# Side-chain substitutions at the interface of a minibinder with ORF046

The starting design is a 92-residue minibinder whose three helices lie against a largely helical surface of its target, ORF046.

Target sequence: MTEYNYNELLKTKKEVENSLRKEVINAVVDSVNQPPHYQFGKFSANVIIELVGKTYKSASVFYHVGNALKYLMRAPRKNGLEDLKKAKQSVEFAIECWEDKR

Starting design: SDEEELEEIERQIEEDVAKARALAARGGGENEKKADTVFMMTAITELLVRFLREVREEKEEAGEPSPFADDMIELLETAIAILQILIAEMLQ

The two are predicted to dock like this:
């Protein structure tokens, strides 16, 4: 069953690829047209989290994957090792939600 | 080059999945939980790599400075690098 989780995540690949292409194009176009005072780091991180999260059908799984990504992208700038531990824990929570909500 | 770097990351993902399968095959709840975590982290890493490839391609095609694209590339590279470190630690 462990390998099944990996294969299940890949089943939505084509939908993710199509959505990802559209979002990337929009983000690049928007960045050329947006004012300089825009907070790109926060905005960029949210786009990444949303695009990855769209691959998950469960809101609970999405929530924990989103937290994992937040900690991974934040670690060099903020809490270092502690954020790495939180990212790992968030992935473990996502797996628990996946298994409980089959 | 950038593309060669991504292809190497994708090869590493395949190796990590194979190691996780071997870990799960040894049996035991601890090994199965570790394998599940590695499987999810490798799936996330693969999605981030595809996203990174798309952002780099759009930036090159646009031909103009893009601070947003540069910021996204940095975040994606950071998340991918950290995921690979965590996966390696779990598989040692």
């Amino acid at each position: 069953m462990t390998e099944y989780n990996y294969n299940e995540l890949l089943k939505t690949k084509k939908e993710v690829e199509n959505s990802l292409r559209k979002e990337v194009i929009n983000a690049v176009v928007d960045s050329v047209n947006q004012p300089p005072h825009y907070q790109f780091g926060k905005f960029s991180a949210n786009v990444i989290i949303e695009l990855v999260g769209k691959t998950y059908k469960s809101a609970s799984v999405f929530y924990h994957v989103g937290n994992a990504l937040k900690y991974l992208m934040r670690a060099p700038r903020k809490n270092g090792l502690e954020d790495l531990k939180k990212a790992k824990q968030s992935v473990e929570f996502a797996i628990e939600c996946w298994e409980d909500k089959r | 080059s950038d593309e060669e770097e991504l292809e190497e990351i994708e090869r590493q993902i395949e190796e990590d999945v194979a190691k996780a399968r071997a870990l799960a095959a040894r049996g035991g709840g601890e090994n199965e939980k570790k394998a599940d975590t590695v499987f999810m982290m490798t799936a996330i890493t693969e999605l981030l790599v595809r996203f990174l490839r798309e952002v780099r391609e759009e930036k090159e095609e646009a031909g103009e400075p893009s601070p947003f694209a540069d910021d996204m590339i940095e975040l994606l590279e950071t998340a991918i690098a950290i995921l690979q470190i965590l996966i390696a630690e779990m598989l040692q």

Binder helix 1 touches the target's N-terminal region at Glu3 and Tyr6. Helix 2 runs from there past target Val91, Ile95 and Lys13 to Val24 and Val28, while helix 3 crosses target Phe40, Ser44, Ile48 and Leu72 to end near Lys88. All structures and binding outcomes described here are computed, not measured. Each step modifies the working design, the best variant up to that point.

## 1. A43M+D71L

Binder Ala43 rests on target Tyr6, and binder Asp71 lies against target Phe40 while hydrogen-bonding to Ser44 and the Gly41 backbone. With A43M+D71L, the modelled interface deteriorates sharply, and no reliable pose emerges. Leucine cannot supply those hydrogen bonds and methionine may crowd the tyrosine, but the effects cannot be separated.

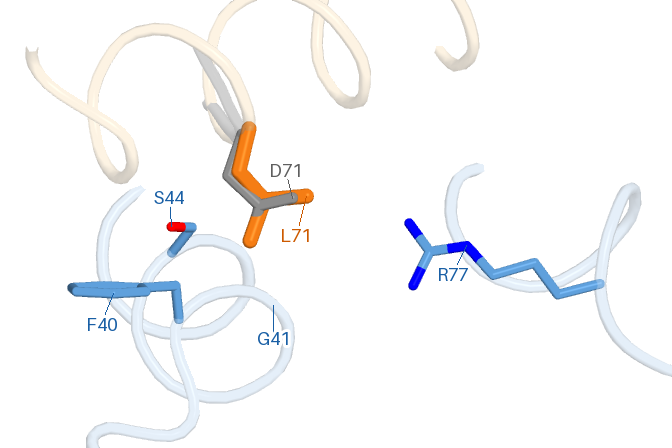
D71L overlaid on the earlier pose, with the old side chain gray, the new one orange, and target Phe40, Gly41 and Ser44 blue. These views use one predicted model apiece and draw its polar contacts as dashes; the text follows the consensus of the predictions, so the two can differ.

## 2. I13R+F68Y+L76V+L86M

Binder Phe68 sits among target Ala27, Ser31, Phe40, Phe43 and Ser44, and binder Leu76 meets target Ile48. The other replaced residues, Ile13 and Leu86, only graze the target. This variant greatly underperforms in silico and cannot be placed with confidence. An added hydroxyl may fit poorly at position 68, although any of the substitutions could contribute.

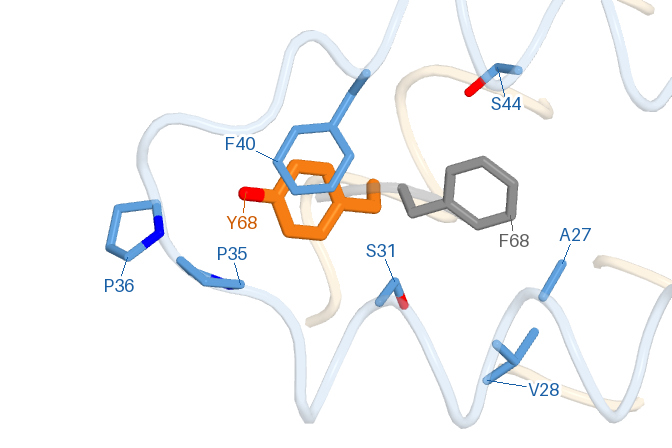
F68Y superimposed on the earlier pose, near target Ala27, Ser31, Phe40 and Ser44.

## 3. E58D

E58D keeps the charge but removes a methylene from binder Glu58, which lies against target Ile25 and Val28. The modelled interface deteriorates severely, leaving no dependable pose. Aspartate's shorter reach and lower helix propensity are plausible causes, though the original contacts hardly explain so large an effect.

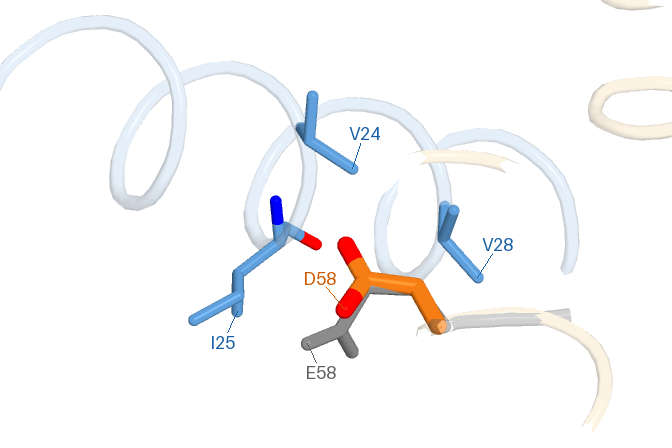
E58D laid onto the earlier pose, beside target Val24, Ile25 and Val28.

## 4. D36P+F51I

Binder Asp36 hydrogen-bonds to target Thr2 and touches Ile95, close to the like charge of target Glu99. Binder Phe51 contacts target Leu20, Val24, Ile48 and Leu51. In silico, D36P+F51I outperforms the start by a wide margin and becomes the working design.

Pro36 now meets target Met1 and Ile95, while Ile51 keeps target Leu20 and Leu51. Proline removes a likely charge repulsion and is often tolerated near the start of a helix, and the smaller isoleucine may let the helices settle together. Neither can be credited alone.

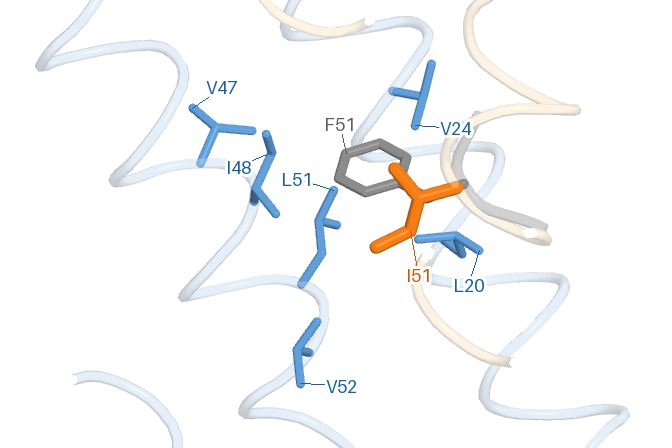
F51I among target Leu20, Val24, Ile48 and Leu51.

## 5. M90E

Binder Met90, which leans on target Lys88, becomes glutamate. The modelled interface is essentially unchanged in quality, and the working design stands. Glu90 forms a salt bridge with that lysine, while binder Asp71 loses its hydrogen bond to target Gly41. The new charge pair may only repay what is given up.

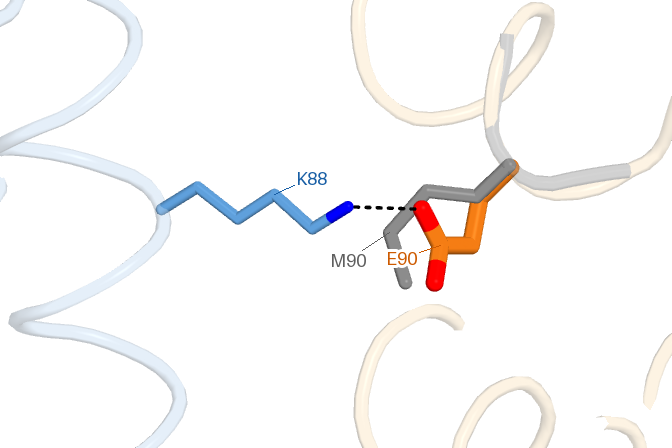
M90E next to target Lys88.

## 6. E46F+I51F+F68Y+L76A

This step replaces binder Glu46, hydrogen-bonded to target Tyr6, and the binder's Ile51, Phe68 and Leu76, whose target partners include Leu20, Phe40 and Ile48, respectively. The variant underperforms heavily in silico.

Phe46 lies on target Lys13 without the hydrogen bond, and Phe51 regains its earlier contacts. Tyr68 loses target Val28, Phe40 and Val47, and Ala76 scarcely reaches Ile48. Looser packing along helix 3 is a likely contributor.

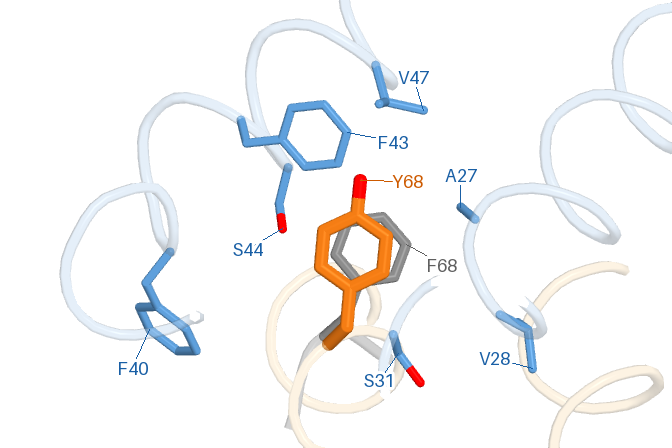
F68Y with target Ala27, Val28, Phe40, Phe43 and Val47.

## 7. R21Y+M40W

Binder Arg21 forms a salt bridge with target Glu3, and binder Met40 nestles against target Val91, Ala94 and Ile95. When both become aromatic, the modelled interface deteriorates greatly, and the binder's position is uncertain. Tyrosine cannot preserve the charge pair, and tryptophan may be too bulky for the methionine's site.

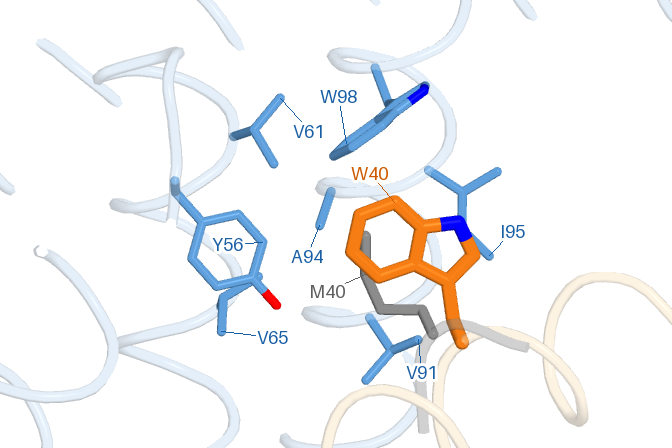
M40W amid target Val65, Val91, Ala94, Ile95 and Trp98.

## 8. M40A+I51L+M72A+L75W

Alongside Met40 and Ile51, this step alters binder Met72, on target Ser44 and Val47, and binder Leu75, on target Ser44, Ala45, Ile48 and Met73. The result strongly underperforms in silico, with no trustworthy pose. The alanines probably strip away hydrophobic packing that a large tryptophan cannot restore, but no single cause is isolated.

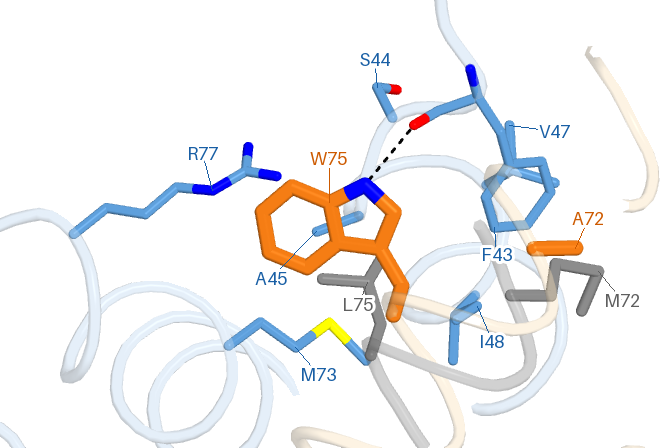
L75W+M72A near target Ser44, Val47, Ile48 and Met73.

## 9. I82N

I82N introduces an amide where binder Ile82 touches target Leu72, Pro76 and Leu84. The variant roughly matches the working design in silico and is not adopted. Asn82 hydrogen-bonds to the backbone of target Leu72 and retains Leu84, while binder Ala79 gains contact with Leu72. These interactions seem to offset the lost packing.

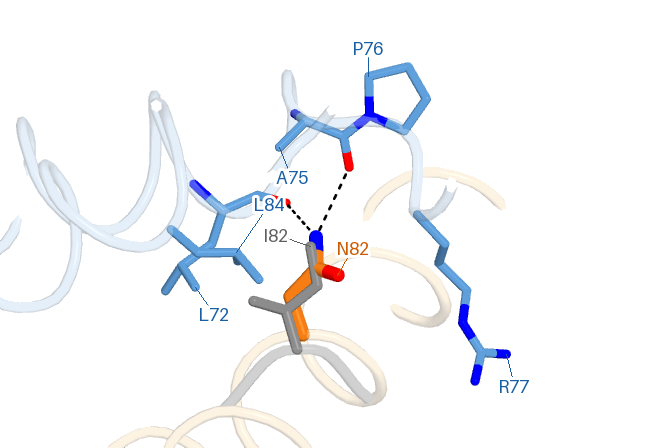
I82N beside target Leu72, Pro76 and Leu84.

## 10. M40P+E46Y

Proline replaces binder Met40, seated on target Val91, Ala94 and Ile95, and tyrosine replaces binder Glu46, the partner of target Tyr6. A large deterioration of the modelled interface follows, without a credible pose. Proline this far into helix 2 may disrupt the backbone as well as remove packing; the tyrosine's share is unknown.

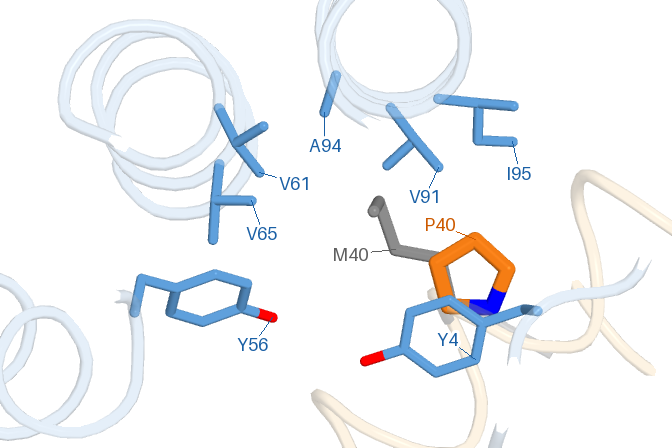
M40P with target Tyr4, Val91, Ala94 and Ile95.

## 11. T37F+F68Y

Binder Thr37 only brushes target Val91, Glu92 and Ile95, whereas binder Phe68 is surrounded by target residues including Val28, Phe43 and Val47. Enlarging both gives a variant that underperforms severely in silico and has no well-defined placement. Every variant carrying Tyr68 has fared poorly, suggesting an unwelcome hydroxyl, but other substitutions always accompany it.

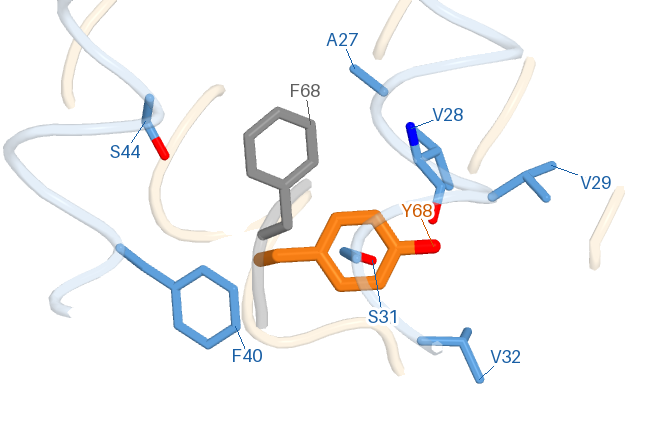
F68Y overlaid on the earlier pose, among target Ala27, Val28, Ser31 and Phe40.

## 12. K33R+E46L

Binder Lys33 has no persistent target contact, while binder Glu46 hydrogen-bonds to target Tyr6. Under K33R+E46L the modelled interface holds level, and the working design is retained. Arg33 likewise finds no steady partner, and Leu46 just grazes target Leu10. The hydrogen bond therefore appears dispensable.

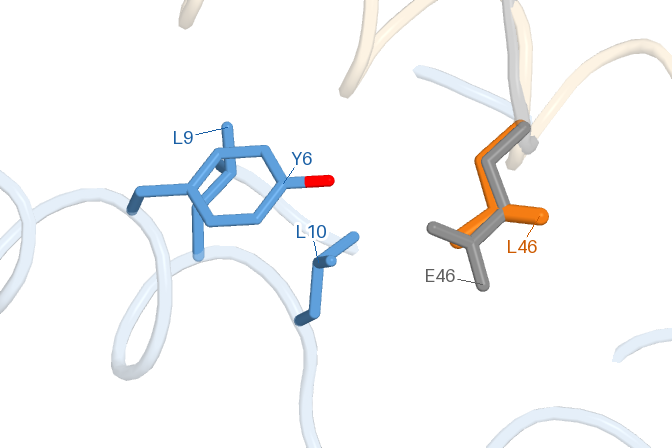
E46L near target Tyr6, Leu9 and Leu10.

## 13. R50I

R50I removes the positive charge of binder Arg50, which lies along target Lys13. Performance in silico is about the same, so the substitution is set aside. Ile50 contacts target Lys13 and Glu17, and binder Glu10 gains a salt bridge to the lysine. Binder Asp71 loses its bond to target Gly41, so gains and losses may cancel.

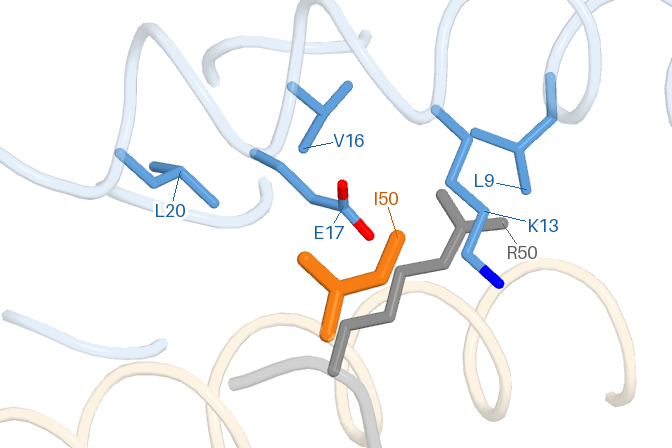
R50I facing target Lys13, Val16 and Glu17.

## 14. P36E+M40S+L48R+L86S

Polar residues replace binder Pro36 and Met40, both on target Ile95, and binder Leu48 and Leu86, on target Leu69 and Leu84, respectively. The modelled interface deteriorates drastically, and no pose is convincing. Lost hydrophobic contact is the likely reason, perhaps compounded by returning an acid to the vicinity of target Glu99.

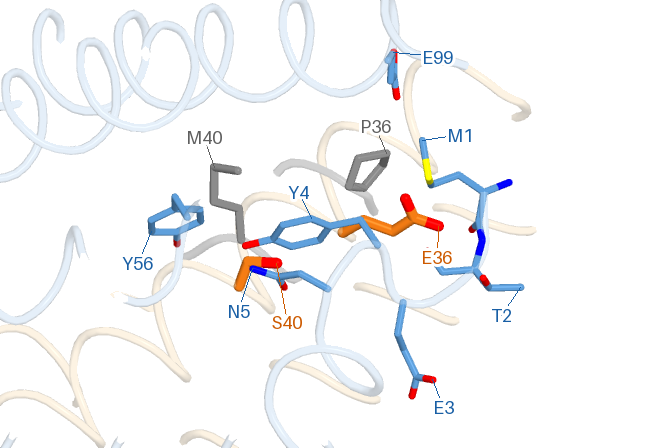
M40S+P36E laid onto the earlier pose, with target Met1, Tyr4, Tyr56 and Glu99.

## 15. E46L+R50I+I82N+M90E

This step combines substitutions from steps 5, 9, 12 and 13, at binder positions facing target Tyr6, Lys13, Leu72 and Lys88. Together they outperform the working design in silico, and all are carried forward.

Leu46 now rests on target Tyr6 and Leu9, and Ile50 on target Lys13, Val16 and Glu17. Asn82 again bonds to the target's Leu72 backbone, and Glu90 pairs with its Lys88. Small benefits may be accumulating, and positions 46 and 50, a helical turn apart, may form a continuous nonpolar patch.

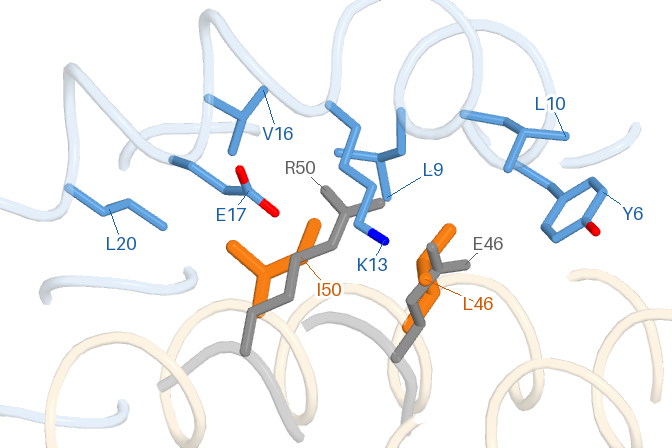
R50I+E46L against target Tyr6, Leu9, Lys13, Val16 and Glu17.

## 16. I44T+L48F+L76F+N82Q

Binder Ile44, Leu48 and Leu76 contact target Val65, Leu69 and Ile48, respectively, and binder Asn82 bonds to the target backbone. With all four replaced, the variant underperforms by a large margin in silico, and its pose is unresolved. The phenylalanines may overfill their sites, threonine offers less nonpolar surface, and glutamine may misplace the amide.

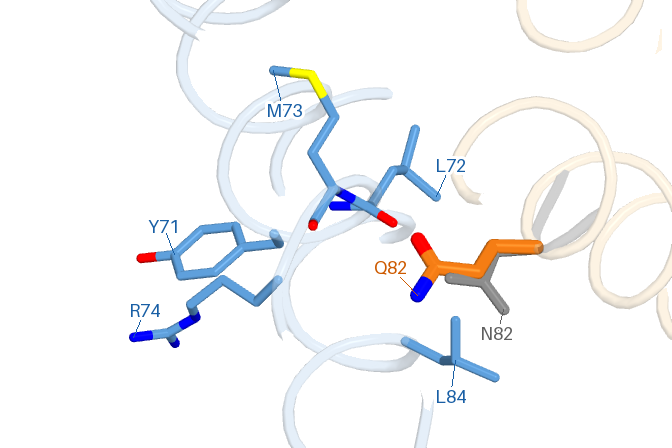
N82Q superimposed on the earlier pose, near target Leu72, Met73 and Leu84.

## 17. E54I

Binder Glu54 forms a salt bridge with target Arg21 but also sits near the negative charge of target Glu17. With E54I the modelled interface improves, giving a new working design.

Ile54 lies against target Glu17, Leu20, Arg21 and Val24, and binder Glu58 takes over the salt bridge. The substitution probably relieves repulsion and adds packing without leaving the arginine unpaired.

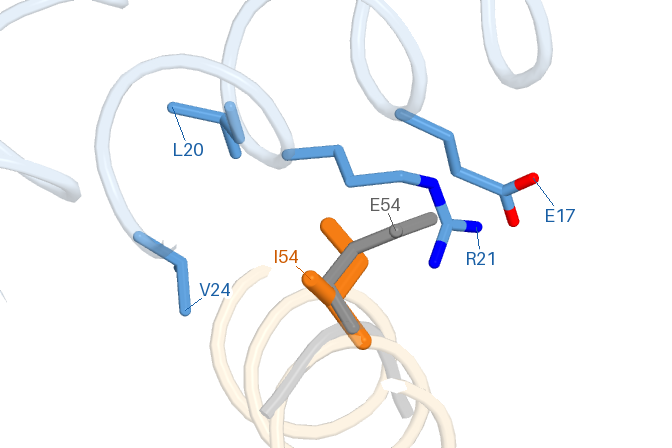
E54I among target Glu17, Leu20, Arg21 and Val24.

## 18. F39P+E58Q+F68L+D71E

Binder Phe39 covers target Met1, Glu3 and Tyr4, and binder Glu58 pairs with target Arg21. The binder's Phe68 and Asp71 engage target Phe43 and Gly41, among others. Substituting them makes the modelled interface deteriorate steeply, with no secure pose. A proline within the helix, lost aromatic surface and a lost salt bridge could each contribute.

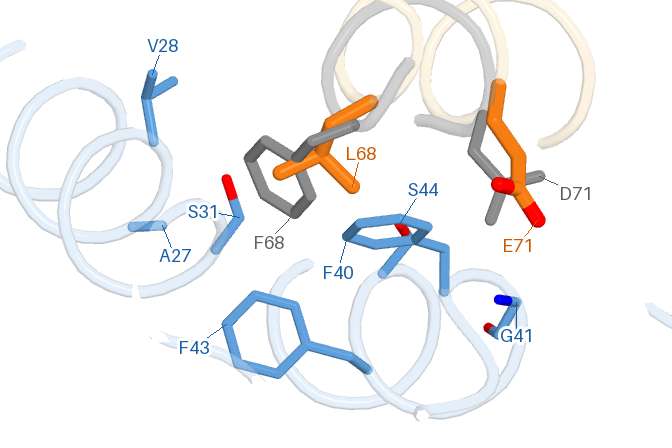
F68L+D71E overlaid on the earlier pose, beside target Val28, Phe40, Gly41 and Phe43.

## 19. N82D

N82D exchanges amide for carboxylate at binder Asn82, which touches target Leu84 and hydrogen-bonds to the Leu72 backbone. In silico the variant greatly underperforms the working design and cannot be reliably positioned. Asparagine probably donates its bond to a backbone carbonyl. Aspartate cannot, and would bring a charge into a site that accepts neutral isoleucine or asparagine.

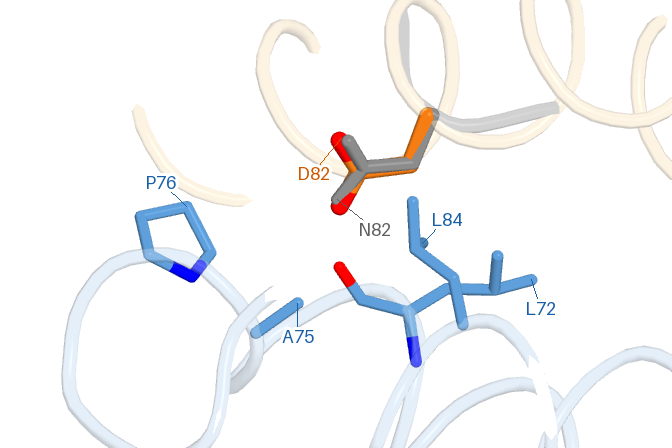
N82D laid onto the earlier pose, with target Leu72, Ala75, Pro76 and Leu84.

## The final design and what the predictions favor

The best design is that of step 17, which carries D36P+E46L+R50I+F51I+E54I+I82N+M90E and far outperforms the start in silico.

Final design: SDEEELEEIERQIEEDVAKARALAARGGGENEKKAPTVFMMTAITLLLVIILRIVREEKEEAGEPSPFADDMIELLETAIANLQILIAEELQ

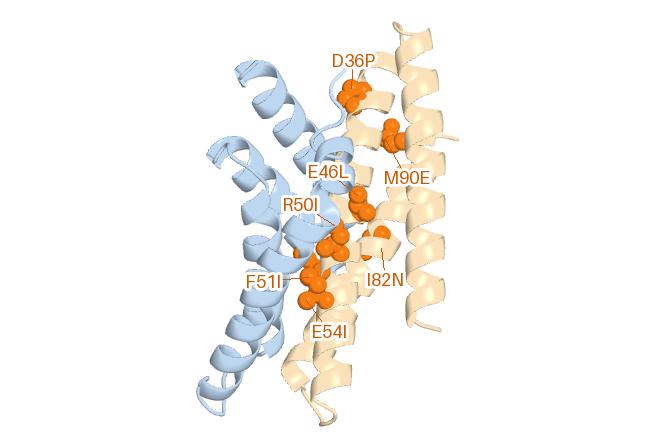
The final complex, with the target pale blue, the binder pale orange, and side chains that differ from the start as orange spheres.

The predictions favor an aliphatic face on binder helix 2, where Leu46, Ile50, Ile51 and Ile54 cover target Tyr6, Leu9, Leu20, Val24 and Leu51 and lie along Lys13 and Glu17. The binder's Pro36, Phe39 and Met40 supply nonpolar contact at the target's N terminus and around its Ile95. On helix 3, the favored design keeps Phe68, Met72, Leu75 and Leu76 for packing and Asp71 for a backbone hydrogen bond, although these are only varied in groups.

Among polar positions, the predictions prefer glutamate to aspartate at binder position 58, near target Arg21, and a neutral residue at 82. Asn82 and Glu90, the latter facing target Lys88, make little difference alone but belong to a favorable combination. The clearest things to avoid are aspartates at 58 and 82. Combined substitutions also argue, less directly, against tyrosine at 68, proline at 39 or 40, an acid at 36, and large changes in size or polarity at the binder's contacting methionines and leucines.